A binder at this site had to cover exposed leucine and tyrosine side chains while accommodating the charged and polar groups among them. Burying hydrocarbon is generally favorable, but taking water from a glutamate or lysine is costly unless a new partner replaces it. This mostly helical surface belonged to a GatB/YqeY domain-containing protein from Lactobacillales, and the binder was a nanobody. Every structure and every judgment of binding here was computed, not measured.

Target sequence: MKAKDKESLAVLRMLKAALQNDQISKGNELSEDEELTVLSREMKQRRESLAEFKDAGREDLVEQTEAAMNLVGNYLPQQLSVNELKAIIQEAITKVDAKSMKDFGKVMGVVVPLTKGKADGNEVNRLVKELLNA

Starting nanobody: QVQLQESGGGLVQAGGSLRLSCAASGNIFALLRAGWYRQAPGKEREFVAAINLLGNTKYADSVKGRFTISRDNAKNTVYLQMNSLKPEDTAVYYCASIYNGYWGQGTQVTVSS

Backbone model:
């Protein structure tokens, strides 16, 4: 319990620092959606880094930190994965018969209602552009 | 797994003050964004106040200037200081883990004239 608490507090401090940094960069308080985006992004980046350290044989320190990261995931709303986003975007492209970036607005009109509160708007924008130019 | 436990409710005369506490047990991530809601008999549950991990706050218009939400991360606890209480503040007050939708059992606040 004490070791879990120590690692959990370290994760909490990391999340707080990430929120502070993004708020400073914005110059104003984050909205709830922006806050969730920051928290979810930090969790994803941290899990990817821990997986790399695990592959490099640093398992004892990584295991406790990874457990704390998994616990945090239970307290964030479920966010759409990149694959889930791509599927939604591809369905939207098909629905409006989009052919190119000329159709960006049509595609976004379908995608935004389906992803609001579940994905970073900048990431959605980027993926729509990516899939339209593919 | 996680339990939210409210305390500090009770009976108070109009113009008085109460301090509510909400302690989260089992997981320090339950209060990443925390809030207080209240429900009067026969009414819908309504938003009172919220606080995020940085200490940024939001309040319902009806309580601005009278209520203050705060947090103590070391104690995994969120507080609601209620000043200048009015009979219309009478309700069961619920602590919430906002992102996850967890609720406490509630604590009764009764304001008499």
């Amino acid at each position: 319990m004490k070791a879990k608490d120590k690692e959990s507090l370290a994760v909490l401090r990391m999340l707080k620092a990430a929120l502070q940094n993004d708020q400073i960069s914005k110059g104003n308080e984050l909205s709830e959606d922006e806050e969730l985006t920051v928290l979810s992004r930090e969790m994803k980046q941290r899990r990817e880094s821990l997986a790399e350290f695990k592959d490099a044989g640093r398992e004892d320190l990584v295991e406790q930190t990874e457990a704390a990261m998994n616990l945090v995931g239970n307290y964030l709303p479920q966010q759409l994965s990149v694959n889930e986003l791509k599927a939604i975007i591809q369905e939207a492209i098909t629905k409006v018969d989009a052919k190119s970036m000329k159709d960006f607005g049509k595609v976004m009109g379908v995608v935004v209602p389906l992803t609001k509160g579940k994905a970073d708007g900048n990431e959605v924008n980027r993926l729509v552009k990516e899939l339209l130019n593919a | 797994q996680v339990q939210l436990q409210e305390s500090g409710g009770g009976l108070v005369q109009a113009g008085g003050s109460l301090r509510l506490s909400c302690a989260a047990s089992g997981n320090i991530f339950a209060l990443l964004r925390a809030g207080w809601y209240r429900q009067a008999p026969g009414k819908e549950r309504e938003f009172v106040a919220a606080i995020n991990l940085l200490g940024n706050t939001k309040y319902a218009d009806s309580v601005k200037g009278r209520f203050t939400i705060s947090r103590d991360n070391a104690k995994n606890t969120v507080y609601l200081q209620m000043n200048s209480l009015k009979p219309e503040d009478t309700a069961v007050y619920y602590c919430a883990s906002i992102y996850n939708g967890y609720w406490g059992q509630g604590t009764q606040v009764t304001v008499s004239s």

Numbering is sequential along each chain, not by an antibody scheme. At the start, the binder's CDR1 loop laid I28 and F29 around target S8 and L12, with F29 also reaching target Y75, while R33 formed salt bridges with target E32 and E35. In CDR2, L53 and L54 lay along the target helix bearing K16 and L19. In CDR3, Y99 met target E35, L36, L39 and P77. This nanobody was the first baseline, meaning the best design so far, from which each new design was made.

Once N52W+L54S was introduced, the nanobody became a much weaker predicted binder. Its N52 had hydrogen-bonded to target E35, and L54 had covered target K16, L19, Q20 and Q23. No reliable pose emerged, so crowding by tryptophan and lost coverage with serine were only plausible explanations.

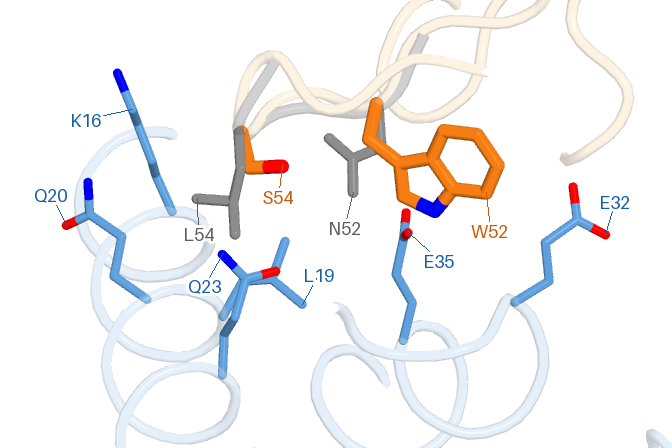
N52W+L54S laid onto the earlier pose, with old side chains gray, new ones orange, and target residues including K16, L19 and E35 blue. Dashes in these pictures mark polar contacts in a single prediction; the description keeps to bonds found in a majority of the models.

The A30F+Y99R variant was predicted to bind more loosely. R99 touched target E32 but gave up the tyrosine's hydrogen bond to E35 and its packing against L36, L39 and P77. The binder shifted, and a new backbone hydrogen bond from F30 to target Y75 apparently did not compensate.

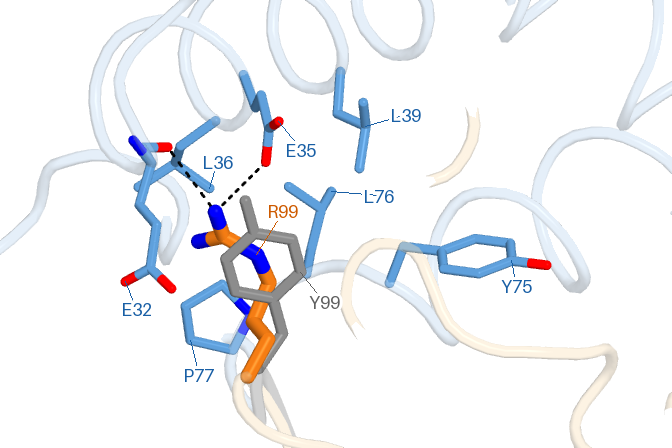
Y99R beside target E32, E35, L36 and L39.

With I28T+L54Y in place, predicted binding fell sharply. Both replacements put a hydroxyl group where plain hydrocarbon had met the target, at S8, L9 and L12 for I28 and around L19 for L54. The variant could not be placed with confidence, leaving the cause open.

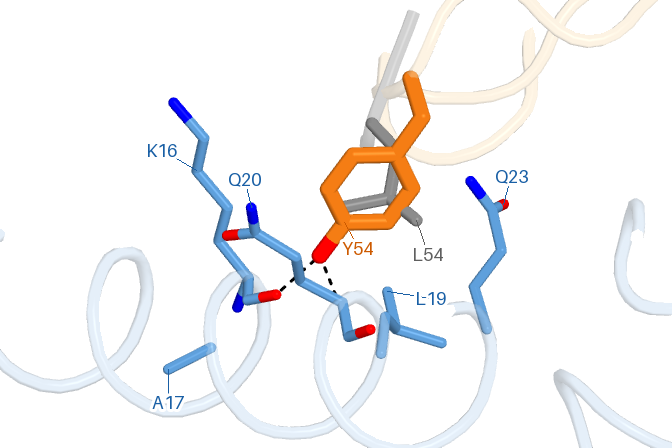
L54Y beside target K16, L19, Q20 and Q23.

N27P+L53F was a probable impairment, and a large one. Binder L53 had fitted among target L12, L15, K16 and L19, whereas phenylalanine reached only L12 and K16, suggesting that a flat ring suited this spot less than branched leucine. P27 lost the asparagine's contact with target Y75 and only grazed N74.

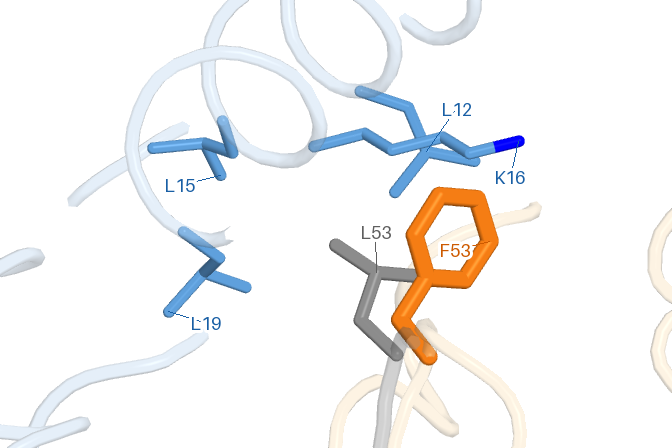
L53F with target L12, L15, K16 and L19.

Introduced into the baseline, L53T+Y99I+Y102F produced a large loss in predicted binding. The side chains at 53 and 99, both previously against target leucines, became smaller, and the ring beside target Y75 lost its hydroxyl. Poorer packing was a reasonable guess, but there was no dependable pose to check.

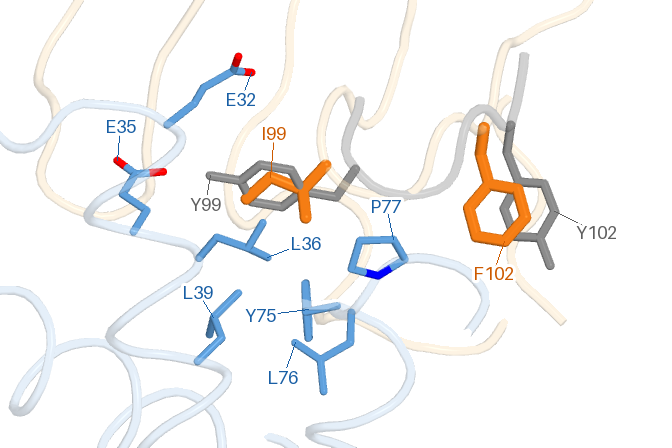
Y99I+Y102F near target E35, L39, Y75 and P77.

All told, the N56Y+N100V+Y102F variant was expected to bind more weakly. Y56 added a hydrogen bond to target Q23, and F102 stayed against target Y75. V100 gained contact with target L76 but lost the asparagine's hydrogen bond to the N74 backbone, possibly a poor exchange.

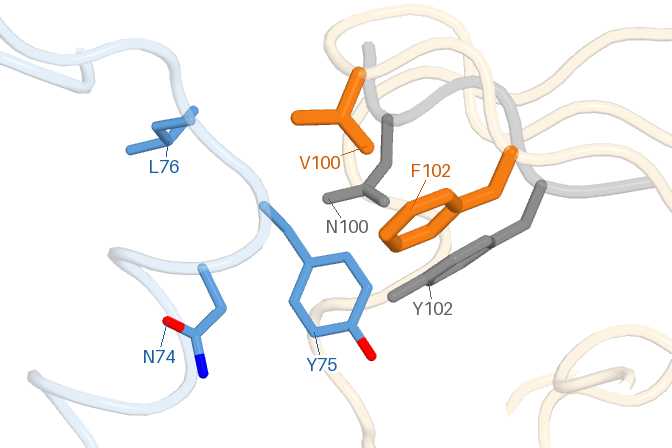
N100V+Y102F beside target N74, Y75 and L76.

Once R33K+L53Y was introduced, the nanobody became a far weaker binder in the model. Arginine's broad charged group had bridged target E32 and E35, but lysine paired with E35 alone. Y53, like phenylalanine before it, lost target L15 and L19. Either loss could have mattered.

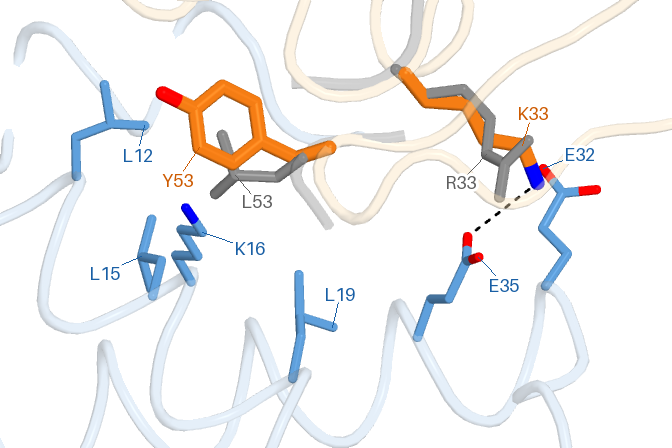
R33K+L53Y with target L15, L19, E32 and E35.

The A30F+L53S variant was modelled as binding much more loosely. Serine kept only target K16, giving up the leucines that binder L53 had covered. In a shifted pose, F30 reached target L12 and K16 and made a backbone hydrogen bond to Y75, seemingly an inadequate substitute.

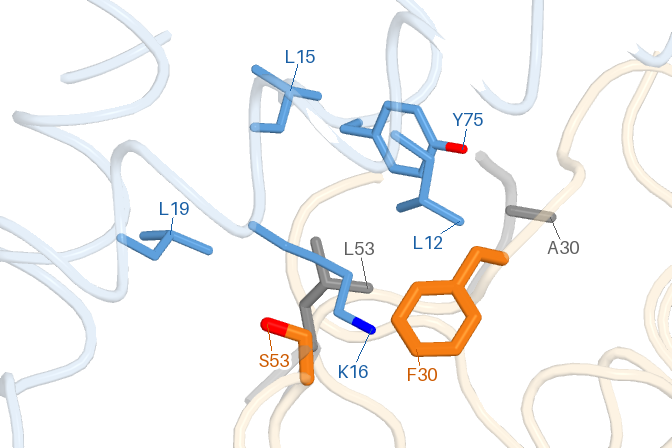
A30F+L53S near target L12, K16, L19 and Y75.

With I28L+N56E in place, predicted binding fell. L28 retained target S8 and L9 but lost L12. E56 gained a hydrogen bond to target Q23, yet placed a negative charge close to target E29, where repulsion may have offset the benefit.

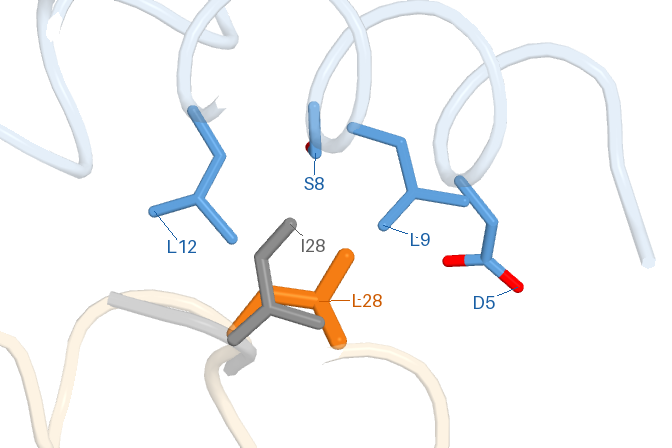
I28L beside target S8, L9 and L12.

For N27V+N52Y, the prediction was severe impairment. Binder N27 had rested on target Y75, and N52 had hydrogen-bonded to target E35. As with tryptophan, a design carrying a ring at 52 yielded no trustworthy pose, hinting at limited room, although neither ring was tested alone.

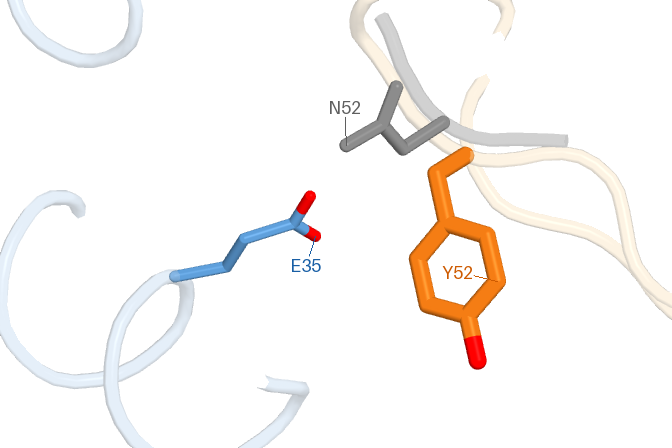
N52Y beside target E35.

Introduced into the baseline, R33T+Y99L produced a large computed loss in binding. T33 hydrogen-bonded to target E35 but, being neutral, could not replace the arginine's salt bridges. L99 touched target E32 and L36 without the tyrosine's contacts to E35, L39 and P77. Both charge pairing and packing appeared to suffer.

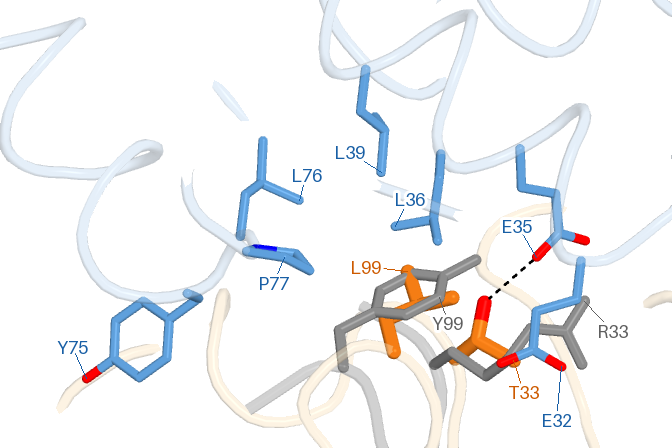
R33T+Y99L with target E32, E35, L36 and L39.

All told, the L31D+Y99F+G101S variant was predicted to bind more strongly, and it became the baseline. F99 lost the hydrogen bond to target E35 but kept the ring's packing and added E32, suggesting that the hydroxyl was dispensable. Two previously unengaged positions joined in, with D31 against target L12 and S101 hydrogen-bonded to the backbone of target Q78. The pose also shifted, and no single replacement could be credited.

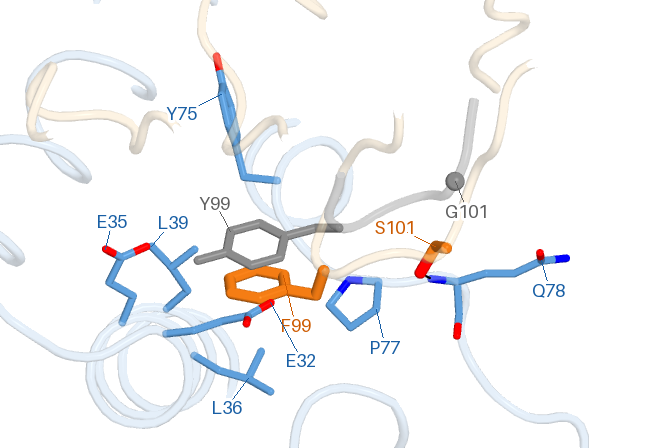
Y99F+G101S near target E35, L39, P77 and Q78.

Once I28V+N52S was introduced, the nanobody became a tighter predicted binder, and both replacements were kept. V28 lost the contacts that isoleucine had by then made with target N74 and Y75, while S52 only brushed target E35, no longer hydrogen-bonding to it. However, binder F29 gained packing against target N74 and Y75, and A30 gained a backbone hydrogen bond to Y75. The smaller side chains may have let their neighbors settle.

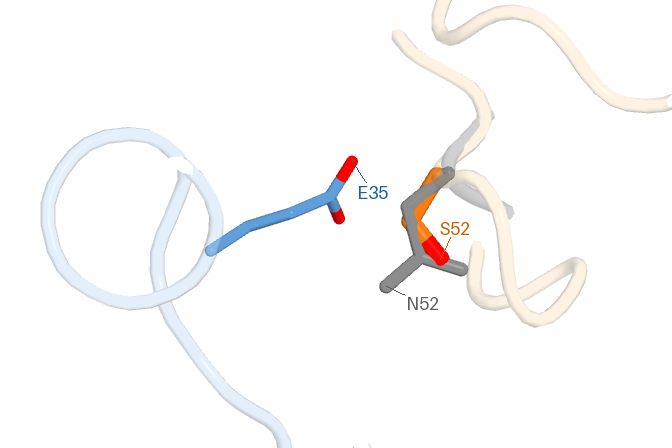
N52S beside target E35.

The S52N+F99L variant was expected to bind far more loosely than this new baseline. N52 restored the hydrogen bond to target E35, but L99 barely reached target P77 and lost the ring's other contacts. The binder moved, breaking a salt bridge that its D31 had by now formed with target K16. Losing the ring seemed the likelier cause, though the reversal at 52 may have contributed.

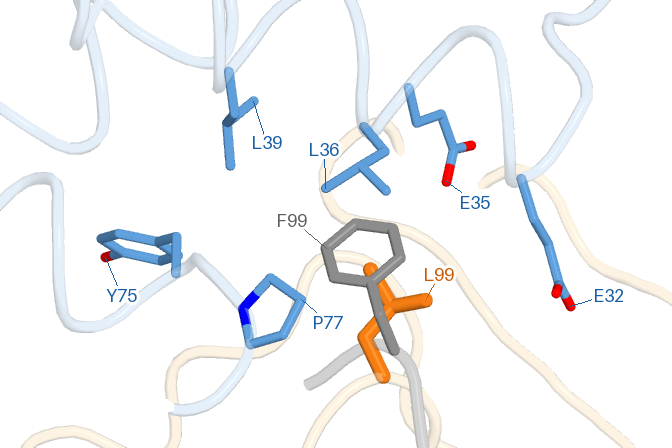
F99L with target E35, L36, L39 and P77.

With L32V+I98A in place, predicted binding rose, and this design became the baseline. V32 kept the leucine's contact with target Y75, while A98 only skimmed target L76 and P77, where isoleucine had packed. Elsewhere, binder F29 gained target L71, L53 exchanged target L39 for L15, and S101 regained its hydrogen bond to the target Q78 backbone. Trimming bulk again seemed to improve the fit of other residues.

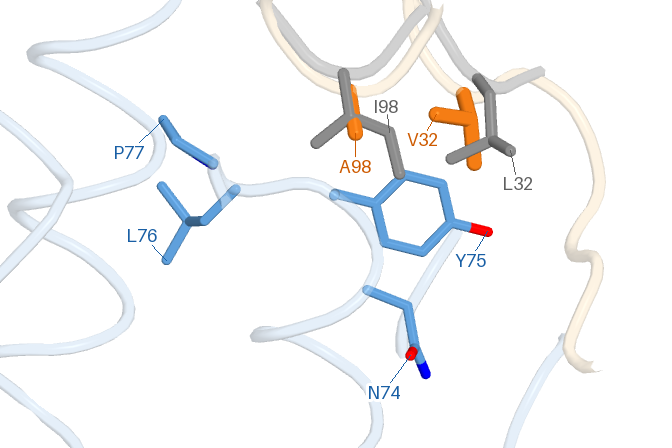
L32V+I98A beside target N74, Y75, L76 and P77.

F29Y+A98V+F99M was, by prediction, a major impairment. Binder F29 had spanned target S8, L71, N74 and Y75, but tyrosine kept only Y75. V98 packed against target P77, and flexible M99 held L36 and P77 while losing E32, E35 and L39. The pose shifted, perhaps because both phenylalanine sites were disturbed together.

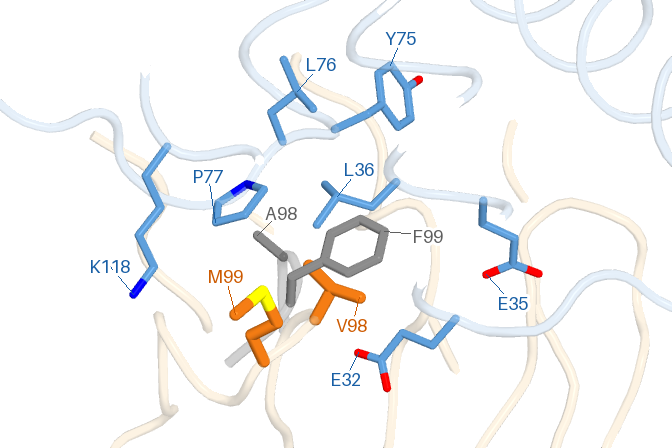
A98V+F99M near target E32, E35, L36 and P77.

Introduced into the baseline, D31E+L54V produced a steep loss in modelled binding. E31 preserved the contact with target L12 and the salt bridge to K16, while the shorter V54 lost target Q20. These modest local changes did not readily explain so large a drop, though binder F29 also lost target L71 and N74, and A30 its hydrogen bond to Y75.

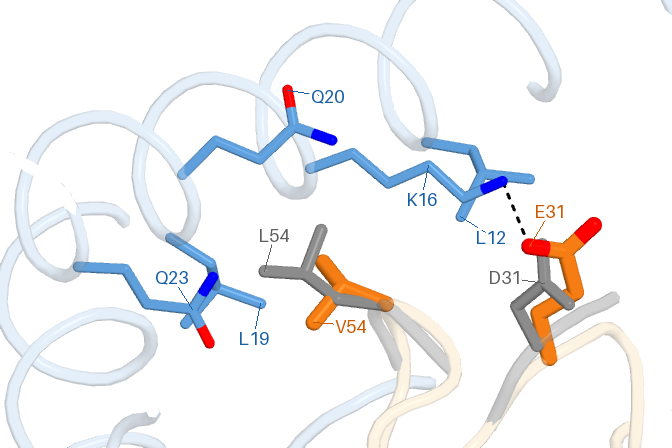
D31E+L54V with target L12, K16, L19 and Q20.

All told, the D31K+R33Y+T57V variant was predicted to bind much more weakly. Reversing the charge at 31 removed the salt bridge to target K16, and the lysine lay against target Y75 instead. Y33 scarcely met target E35 and formed no salt bridges, while V57 lost a marginal contact with target E29. The broken charge pairs were the most plausible cause.

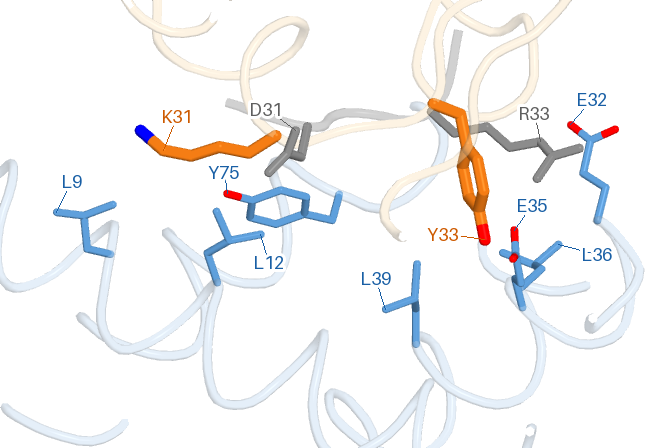
D31K+R33Y near target L12, E32, E35 and Y75.

The best design overall therefore carried I28V+L31D+L32V+N52S+I98A+Y99F+G101S. It had a confidently modelled interface and was predicted to bind far better than the starting nanobody.

Final sequence: QVQLQESGGGLVQAGGSLRLSCAASGNVFADVRAGWYRQAPGKEREFVAAISLLGNTKYADSVKGRFTISRDNAKNTVYLQMNSLKPEDTAVYYCASAFNSYWGQGTQVTVSS

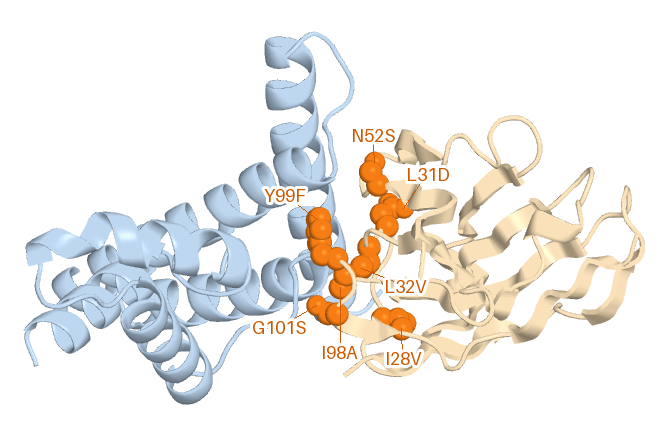
The final complex, with the target pale blue, the binder pale orange, and side chains that differ from the start as orange spheres.

For this target, the predictions favored nonpolar side chains of particular shapes. Binder F29 lay against target L71 and Y75, leucines at 53 and 54 covered the target helix from L12 to Q20, and an aromatic ring at 99, phenylalanine in the best design, covered target L36, L39 and P77. Around these they favored matched polar groups: R33 for target E32 and E35, D31 for target K16, and S101 for the backbone of target Q78. Smaller residues at binder positions 28, 32, 52 and 98 accompanied gains, possibly by letting the main contacts seat better.

The predictions disfavored designs with bulky rings at binder position 52, any tested alternative to leucine at 53 or 54, a nonaromatic residue at 99, a replacement for R33, or a charge matching that of a nearby target residue. Because replacements always came in groups, each of these preferences remained an inference. Together they pointed to a binder that filled the nonpolar patches closely, paired the neighboring charges and carried little spare bulk in between.